The target is a ribonuclease HI family protein, or possibly one domain of it, from a Nitrososphaeria archaeon. The binding site spans two helices, the adjoining strands and nearby loops, and mixes hydrophobic side chains with lysines and glutamates.

Target sequence: MQTNHGTQELSEVEIYVDGASRGNPGPAGIGVVLKFDSKTICFKKFIGNKTNNEAEYLALLEGLKLAIGINAKKVKVFSDSELIIKQLKGEFSVKETRLSKLYSKVKELERLLNIEYFYIPRESNKLADELANEAIDEGR

The binder is a nanobody, numbered sequentially along its chain rather than by an antibody convention.

Starting design: QVQLQESGGGLVQAGGSLRLSCAASGSDIGSNIVTWYRQAPGKQREWVATMLPGGILIYASSVEGRFTLSRDNAKNTVYLQMNSLKPEDTAVYYCNLLDGIKQYWGQGTQVTVSS

Modelled complex:
Amino acid sequence: MQTNHGTQELSEVEIYVDGASRGNPGPAGIGVVLKFDSKTICFKKFIGNKTNNEAEYLALLEGLKLAIGINAKKVKVFSDSELIIKQLKGEFSVKETRLSKLYSKVKELERLLNIEYFYIPRESNKLADELANEAIDEGR
Amino acid sequence: QVQLQESGGGLVQAGGSLRLSCAASGSDIGSNIVTWYRQAPGKQREWVATMLPGGILIYASSVEGRFTLSRDNAKNTVYLQMNSLKPEDTAVYYCNLLDGIKQYWGQGTQVTVSS
């Protein structure tokens, strides 16, 4: 059995996602940290007026799009939102209409990736949290 | 309807250069993810380089330092400058645009690098 590091290293990516909102709803931002090979890529985006749960889903959606963009095949997703992790694992239902639309978009992207979802404590997700808050502070 | 048109391929000697273009219509390249792939005969499609929103550029290790992405937002076009070309760069090069959750593909442009 032979492992191929050159091509397959970009096929496995870790992404840390966090959404933040100043109010529920309020000014909101997302942070995404991609780790693959020995590289770390940080992305942030102001997303306008959103609830915290909408921001969490938008952060995940953007993280998965970025993973597709770098040709990832297997993705480990880390989030400090227990709610969205349980919803995505099928343990909780998604009833709110705006969240259900975002959930459906994530499920469509899942068809392109092999994803494992991990809940992590907030203190283990600091860089993504900082990125999300920076995006709000910049207001753009 | 989103359409992508690649151009700029051709025959070039090893060590030479080519610039590929991916012109998009129906979708804005600046807001979306644009990726170059290549496929040689009998091989799987290989990722080459990606332009992420915010101007972040990522390259496969096999082309890093030789290939450079750029864009012209006014022409809604992404460019792949390919320098120091090698015979192993011979392939059909495809442009891909990810807009929301949908992917769009061009028809490809042939690059042939001779010894």

Initially, the binder's CDR2 lies against the target's Ile41, Phe43, Leu66, Gly69 and Ile70, while CDR3 reaches both helices. Ile33 in CDR1 touches target Lys65 and Leu66. From the framework, Trp47 meets target Leu10, Ile70 and Asn71, and Glu64 forms a salt bridge with target Lys39.

All structures and binding outcomes here are computed, and none has been measured. Each trial alters the best design so far and is compared with it; substitutions carry forward only when they improve on it.

The first trial introduces p.Pro53Trp in CDR2, and predicted affinity decreases. Proline touches target Phe43, whereas tryptophan also reaches Glu62, Lys65 and Leu66. However, the binder shifts and its Ile58 loses target Ile70, suggesting that the large ring fits only at the expense of existing packing.

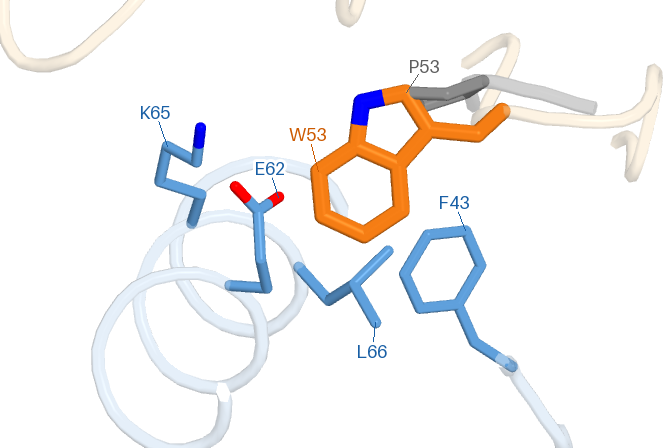
The p.Pro53Trp substitution beside target Phe43, Glu62, Lys65 and Leu66, with the old side chain gray, the new one orange and target residues blue. Dashes in these pictures mark polar contacts in a single prediction; only those that persist from model to model count as bonds in the text.

With the neighboring p.Gly54Gln, predicted affinity increases. Glycine makes no consistent contact, but glutamine lies against target Phe43 and hydrogen-bonds to the backbone of Lys44. A long side chain ending in an amide plausibly suits this strand, offering both packing and a polar partner. Gln54 is carried forward.

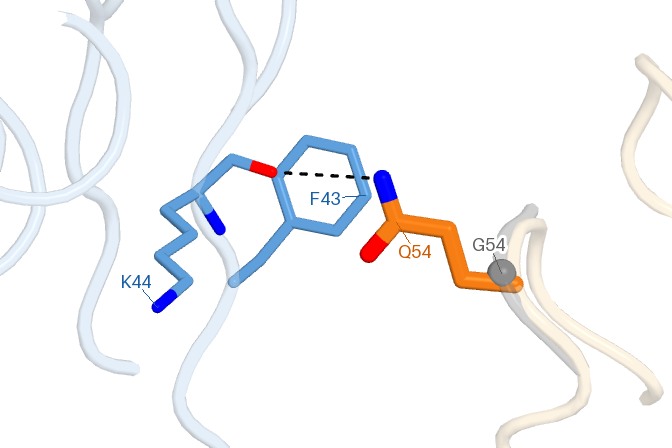
The p.Gly54Gln substitution with target Phe43 and Lys44.

Combining p.Thr50Asn, p.Leu52Gln, p.Ile58Pro and p.Ile101Phe decreases predicted affinity sharply. No reliable binding arrangement emerges. The original residues supply a hydrogen bond to the backbone of target Gly69 and hydrophobic packing from both CDR2 and CDR3, so several supports may fail together.

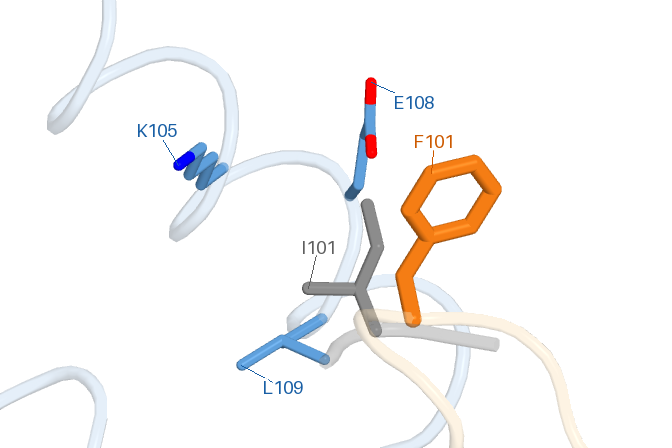
The p.Ile101Phe substitution with target Lys105, Glu108 and Leu109.

Predicted affinity decreases with p.Leu52Phe. The ring keeps leucine's contact with target Leu66 and adds Ile70, but binder Gln54 loses its hydrogen bond to target Lys44. The extra bulk may nudge the loop away from its preferred position.

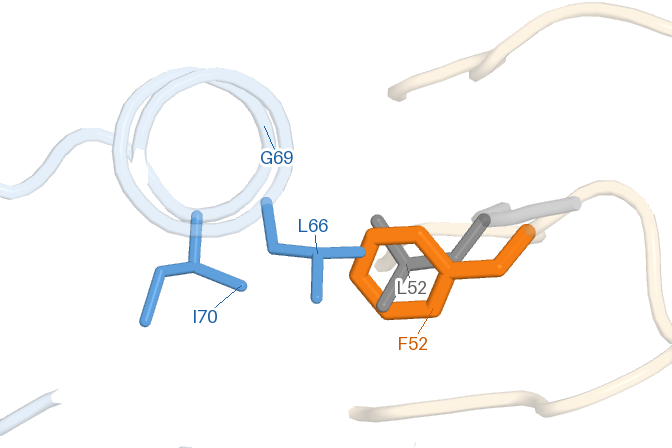
The p.Leu52Phe substitution with target Leu66, Gly69 and Ile70.

In CDR3, p.Leu98Tyr brings a large decrease in predicted affinity. Tyrosine meets target Lys65 and Ile68 just as leucine does, yet the binder moves and its Ile101 leaves target Glu108 and Leu109. The aromatic ring seems too large to let CDR3 engage both helices.

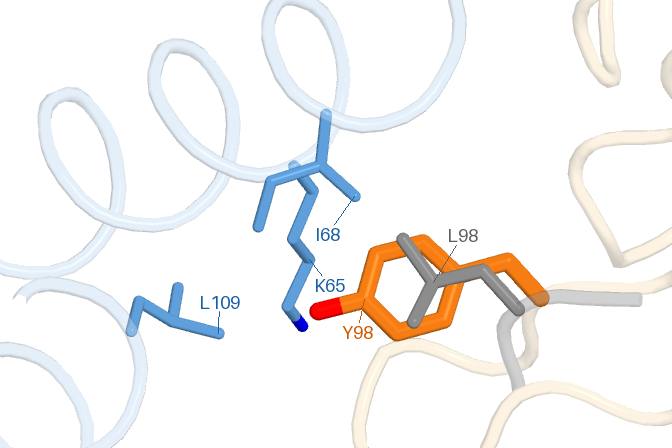
The p.Leu98Tyr substitution with target Lys65, Ile68 and Leu109.

Further along CDR3, p.Ile101Thr increases predicted affinity. Threonine preserves isoleucine's packing against target Glu108 and Leu109, touches Lys105, and hydrogen-bonds to Glu108. It probably suits this charged helix face because it keeps a branched shape while offering a hydroxyl. Binder Trp47 and Leu52 also gain contacts with target Gln8 and Gly69, respectively. Thr101 joins Gln54 in the best design so far.

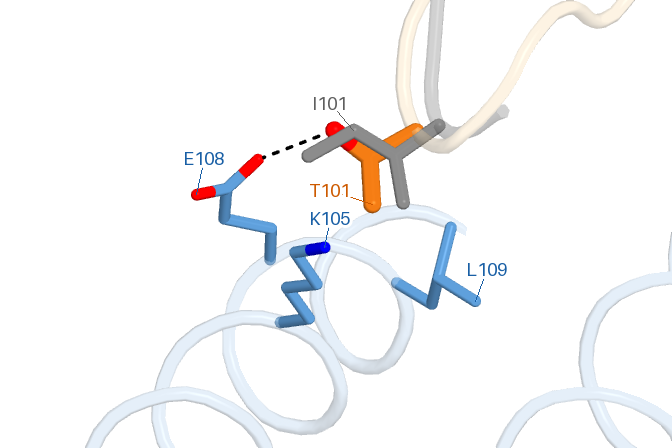
The p.Ile101Thr substitution with target Lys105, Glu108 and Leu109.

When p.Thr35Val, p.Thr50Asn, p.Leu52Lys and p.Gly100Val enter together, predicted affinity decreases steeply. The complex cannot be modelled with confidence. Replacing Thr50 risks the hydrogen bond to target Gly69, and Lys52 would bring a charge beside target Leu66, but neither explanation is tested alone.

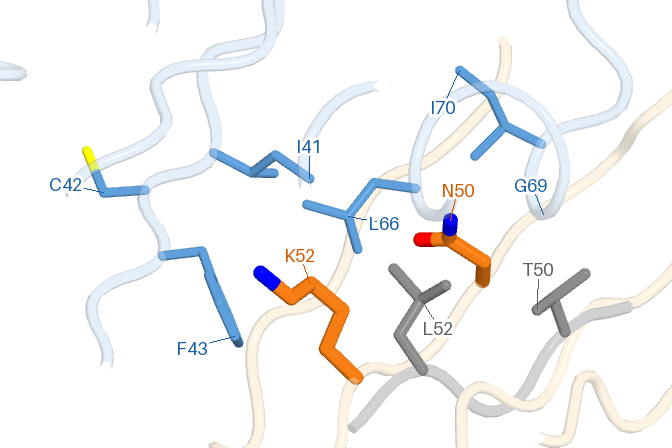
The p.Leu52Lys and p.Thr50Asn substitutions with target Phe43, Leu66, Gly69 and Ile70.

The p.Pro53Trp substitution returns, now alongside Gln54 and Thr101, and predicted affinity decreases greatly. Tryptophan again extends from target Phe43 to Glu62, Lys65 and Leu66. Framework contacts are added, while binder Leu52 loses target Gly69. Proline's compact, rigid ring may matter more to the loop than additional surface does.

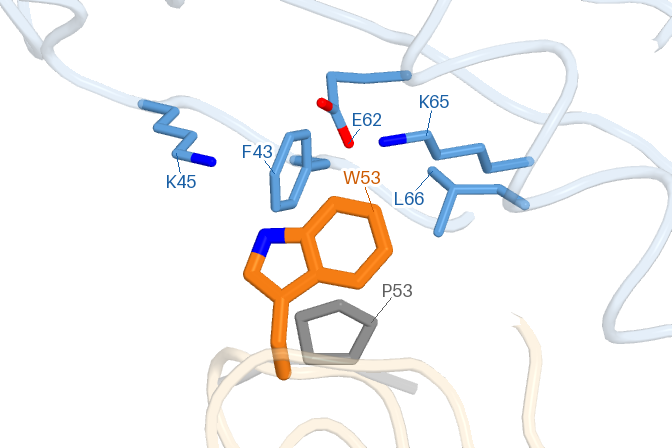
The p.Pro53Trp substitution with target Phe43, Lys45, Glu62, Lys65 and Leu66.

For p.Leu57Thr in CDR2, the result is a decrease in predicted affinity. Neither residue touches the target consistently, so the contacts do not explain it.

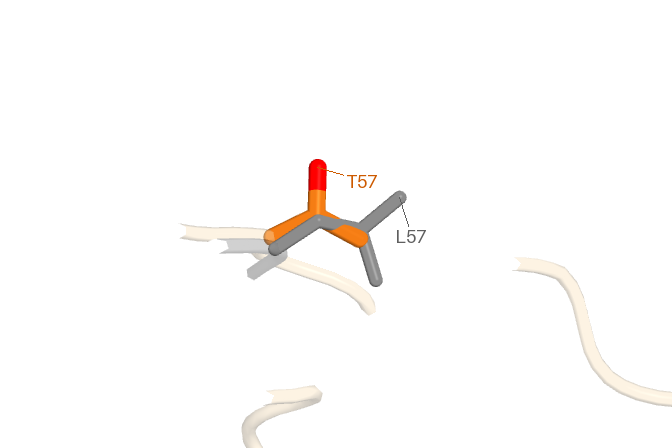
The p.Leu57Thr substitution, with no target residue near enough to draw.

A marked decrease in predicted affinity follows p.Leu98Ser. The binder's placement becomes uncertain, and a small polar residue presumably cannot replace leucine against target Ile68 and the hydrocarbon stem of Lys65. Together with the tyrosine result, this suggests that position 98 needs a medium-sized hydrophobic side chain.

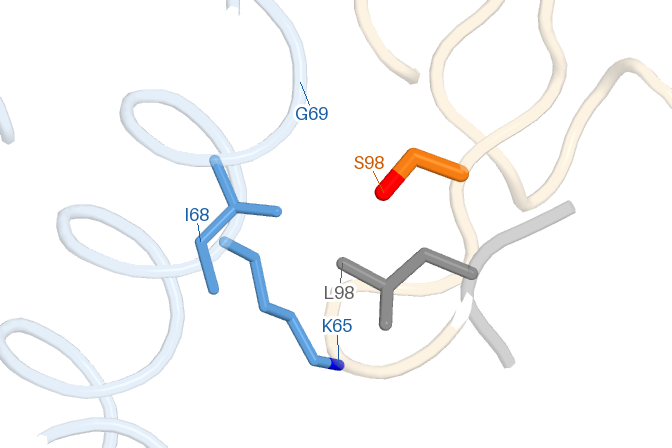
The p.Leu98Ser substitution with target Lys65, Ile68 and Gly69.

The next trial joins p.Asp28Ser, p.Ile29Val, p.Leu52Phe and p.Gln54Gly, and predicted affinity decreases substantially. Positions 28 and 29 have no stable target contact before or after. Phe52 keeps target Leu66 but loses Gly69, and Gly54 gives up target Phe43 and Lys44. Despite new contacts elsewhere, the result agrees with the single trials favoring Leu52 and Gln54.

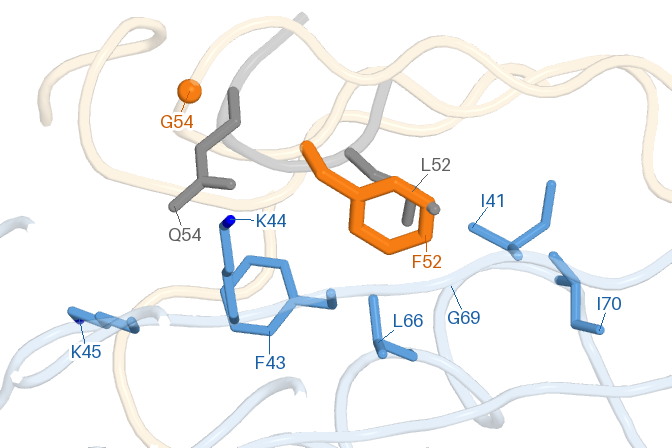
The p.Leu52Phe and p.Gln54Gly substitutions with target Phe43, Lys44, Leu66 and Gly69.

Predicted affinity decreases sharply under p.Leu52Ile, p.Gln54Gly, p.Gly100Ser and p.Thr101Phe. In a shifted complex, Ile52 trades target Gly69 for Phe43, while Gly54 and Ser100 make no lasting contact. Phe101 reaches target Leu61 and Lys65 but leaves Glu108. Losing the hydrogen bonds from positions 54 and 101 may outweigh the new packing.

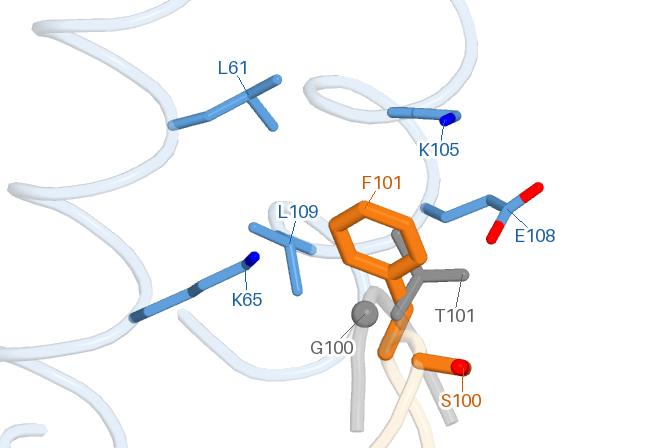
The p.Thr101Phe and p.Gly100Ser substitutions with target Leu61, Lys65, Lys105, Glu108 and Leu109.

With p.Gln54Gly, p.Ile58Val, p.Gly100Asp and p.Thr101Ile, predicted affinity is essentially unchanged. The reversions at 54 and 101 remove the hydrogen bonds to target Lys44 and Glu108. Meanwhile, Val58 exchanges target Ile41 for Phe36 while keeping Ile70, and Asp100 forms a salt bridge with target Lys105 where glycine only grazed the surface. These two appear jointly to offset the reversions, but the variant is not kept.

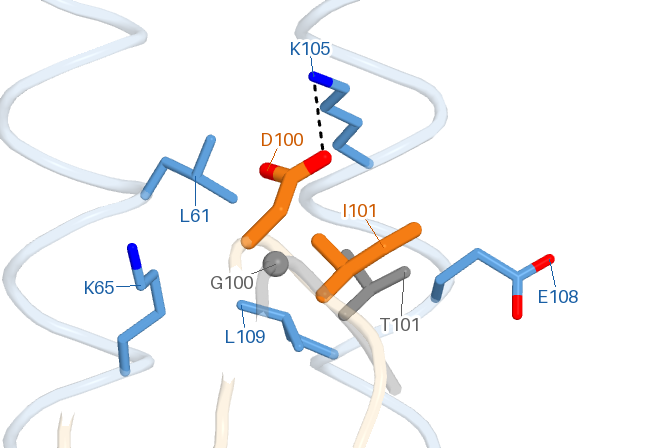
The p.Thr101Ile and p.Gly100Asp substitutions with target Lys105, Glu108 and Leu109.

Together, p.Thr35Phe, p.Ile56Tyr, p.Thr101Ile and p.Gln103Tyr produce a large decrease in predicted affinity. Phe35 presses on target Ile68 and Gly69, Tyr56 moves from target Ile41 to Phe43 and Leu66, and Tyr103 remains peripheral. Ile101 loses the hydrogen bond to target Glu108 and slides toward Arg111 and Leu112. The binder is displaced, perhaps by the added aromatic bulk.

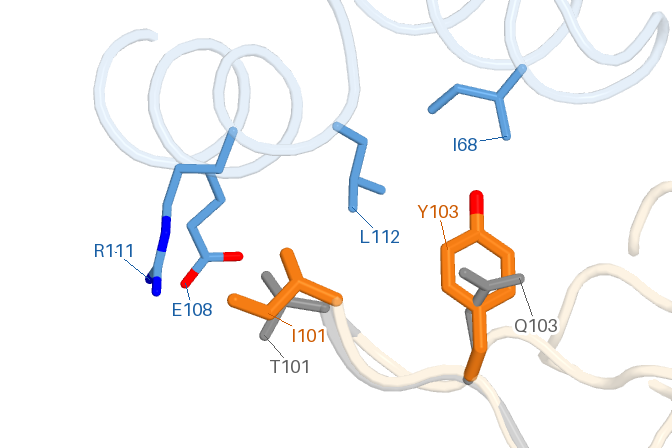
The p.Thr101Ile and p.Gln103Tyr substitutions with target Ile68, Glu108, Arg111 and Leu112, the old binder superimposed on the new pose.

On its own, p.Gly100Tyr decreases predicted affinity considerably. Glycine just brushes target Lys65 and Leu109, whereas tyrosine rests on Leu61 and Lys105. Binder Trp47 and Leu52 lose target Gln8 and Gly69, respectively. Unlike aspartate, tyrosine adds substantial bulk without a charge to complement the lysine, which may explain the cost.

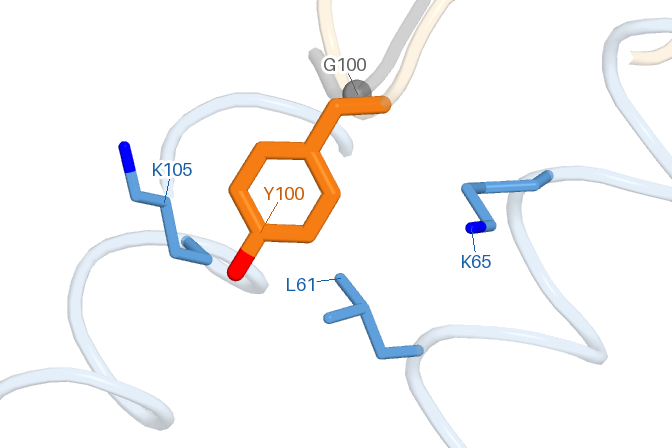
The p.Gly100Tyr substitution with target Leu61, Lys65 and Lys105.

A steep decrease in predicted affinity accompanies p.Ile33Val, p.Leu52Ile, p.Ile58Phe and p.Leu98His. No dependable complex is obtained. All four original residues pack against the target, between them covering Ile41, Lys65, Leu66, Ile68 and Ile70. His98 is a suspect, given that position's sensitivity, but its effect is not isolated.

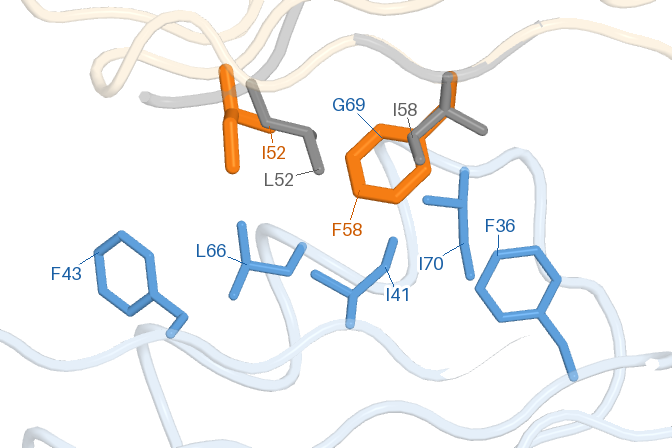
The p.Leu52Ile and p.Ile58Phe substitutions with target Phe36, Ile41, Leu66 and Ile70, the variant superimposed on the earlier design's pose.

Introducing p.Ile58Val, p.Asp99Glu, p.Gly100Asp and p.Gln103Ile increases predicted affinity. Val58 again exchanges target Ile41 for Phe36, and Asp100 pairs with target Lys105, now with Gln54 and Thr101 intact. Position 99 still lacks a steady contact, and position 103 remains marginal. Binder Tyr37 and Glu46 gain hydrogen bonds to target Asn71 and Thr7, respectively. Val58 and Asp100 are the likeliest contributors, although their effects cannot be separated. All four substitutions are kept.

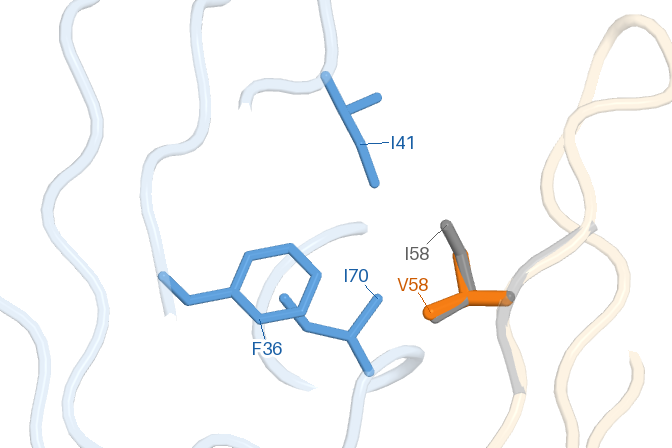
The p.Ile58Val substitution with target Phe36, Ile41 and Ile70.

This variant is the best overall, carrying p.Gly54Gln, p.Ile58Val, p.Asp99Glu, p.Gly100Asp, p.Ile101Thr and p.Gln103Ile. Its interface is modelled confidently, and its predicted affinity is far above that of the starting design.

Final design: QVQLQESGGGLVQAGGSLRLSCAASGSDIGSNIVTWYRQAPGKQREWVATMLPQGILVYASSVEGRFTLSRDNAKNTVYLQMNSLKPEDTAVYYCNLLEDTKIYWGQGTQVTVSS

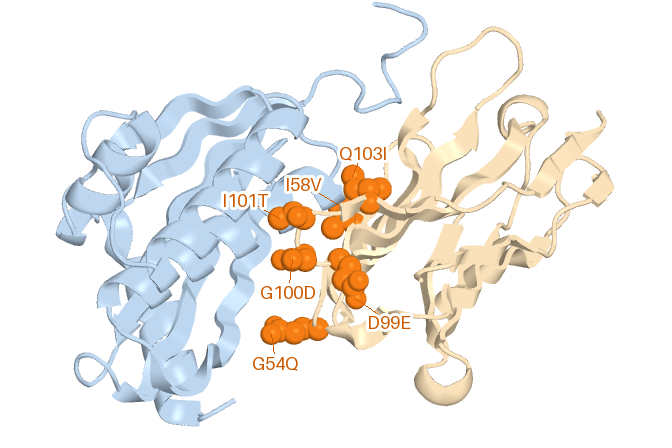
The whole final complex, with the target pale blue, the binder pale orange and side chains differing from the start as orange spheres.

For this target, the predictions favor a compact hydrophobic center bordered by well-placed polar groups. In the binder, Leu98 covers target Lys65 and Ile68, Leu52 meets Leu66 and Ile70, and Pro53 rests on Phe43. Aliphatic residues at 33, 56 and 58 complete this patch, with Thr50 bonding to the backbone of target Gly69 and the framework extending the interface. At the edges, the models favor an amide at 54 for the backbone of target Lys44 and a small hydroxyl at 101 for Glu108. An acidic residue at 100 appears to suit target Lys105, though it is tested only in combination. The predictions argue against aromatic replacements at 52, 53, 98 and 100, a small polar residue at 98, and changing several central packing residues at once. Larger side chains often touch more of this target while lowering predicted affinity.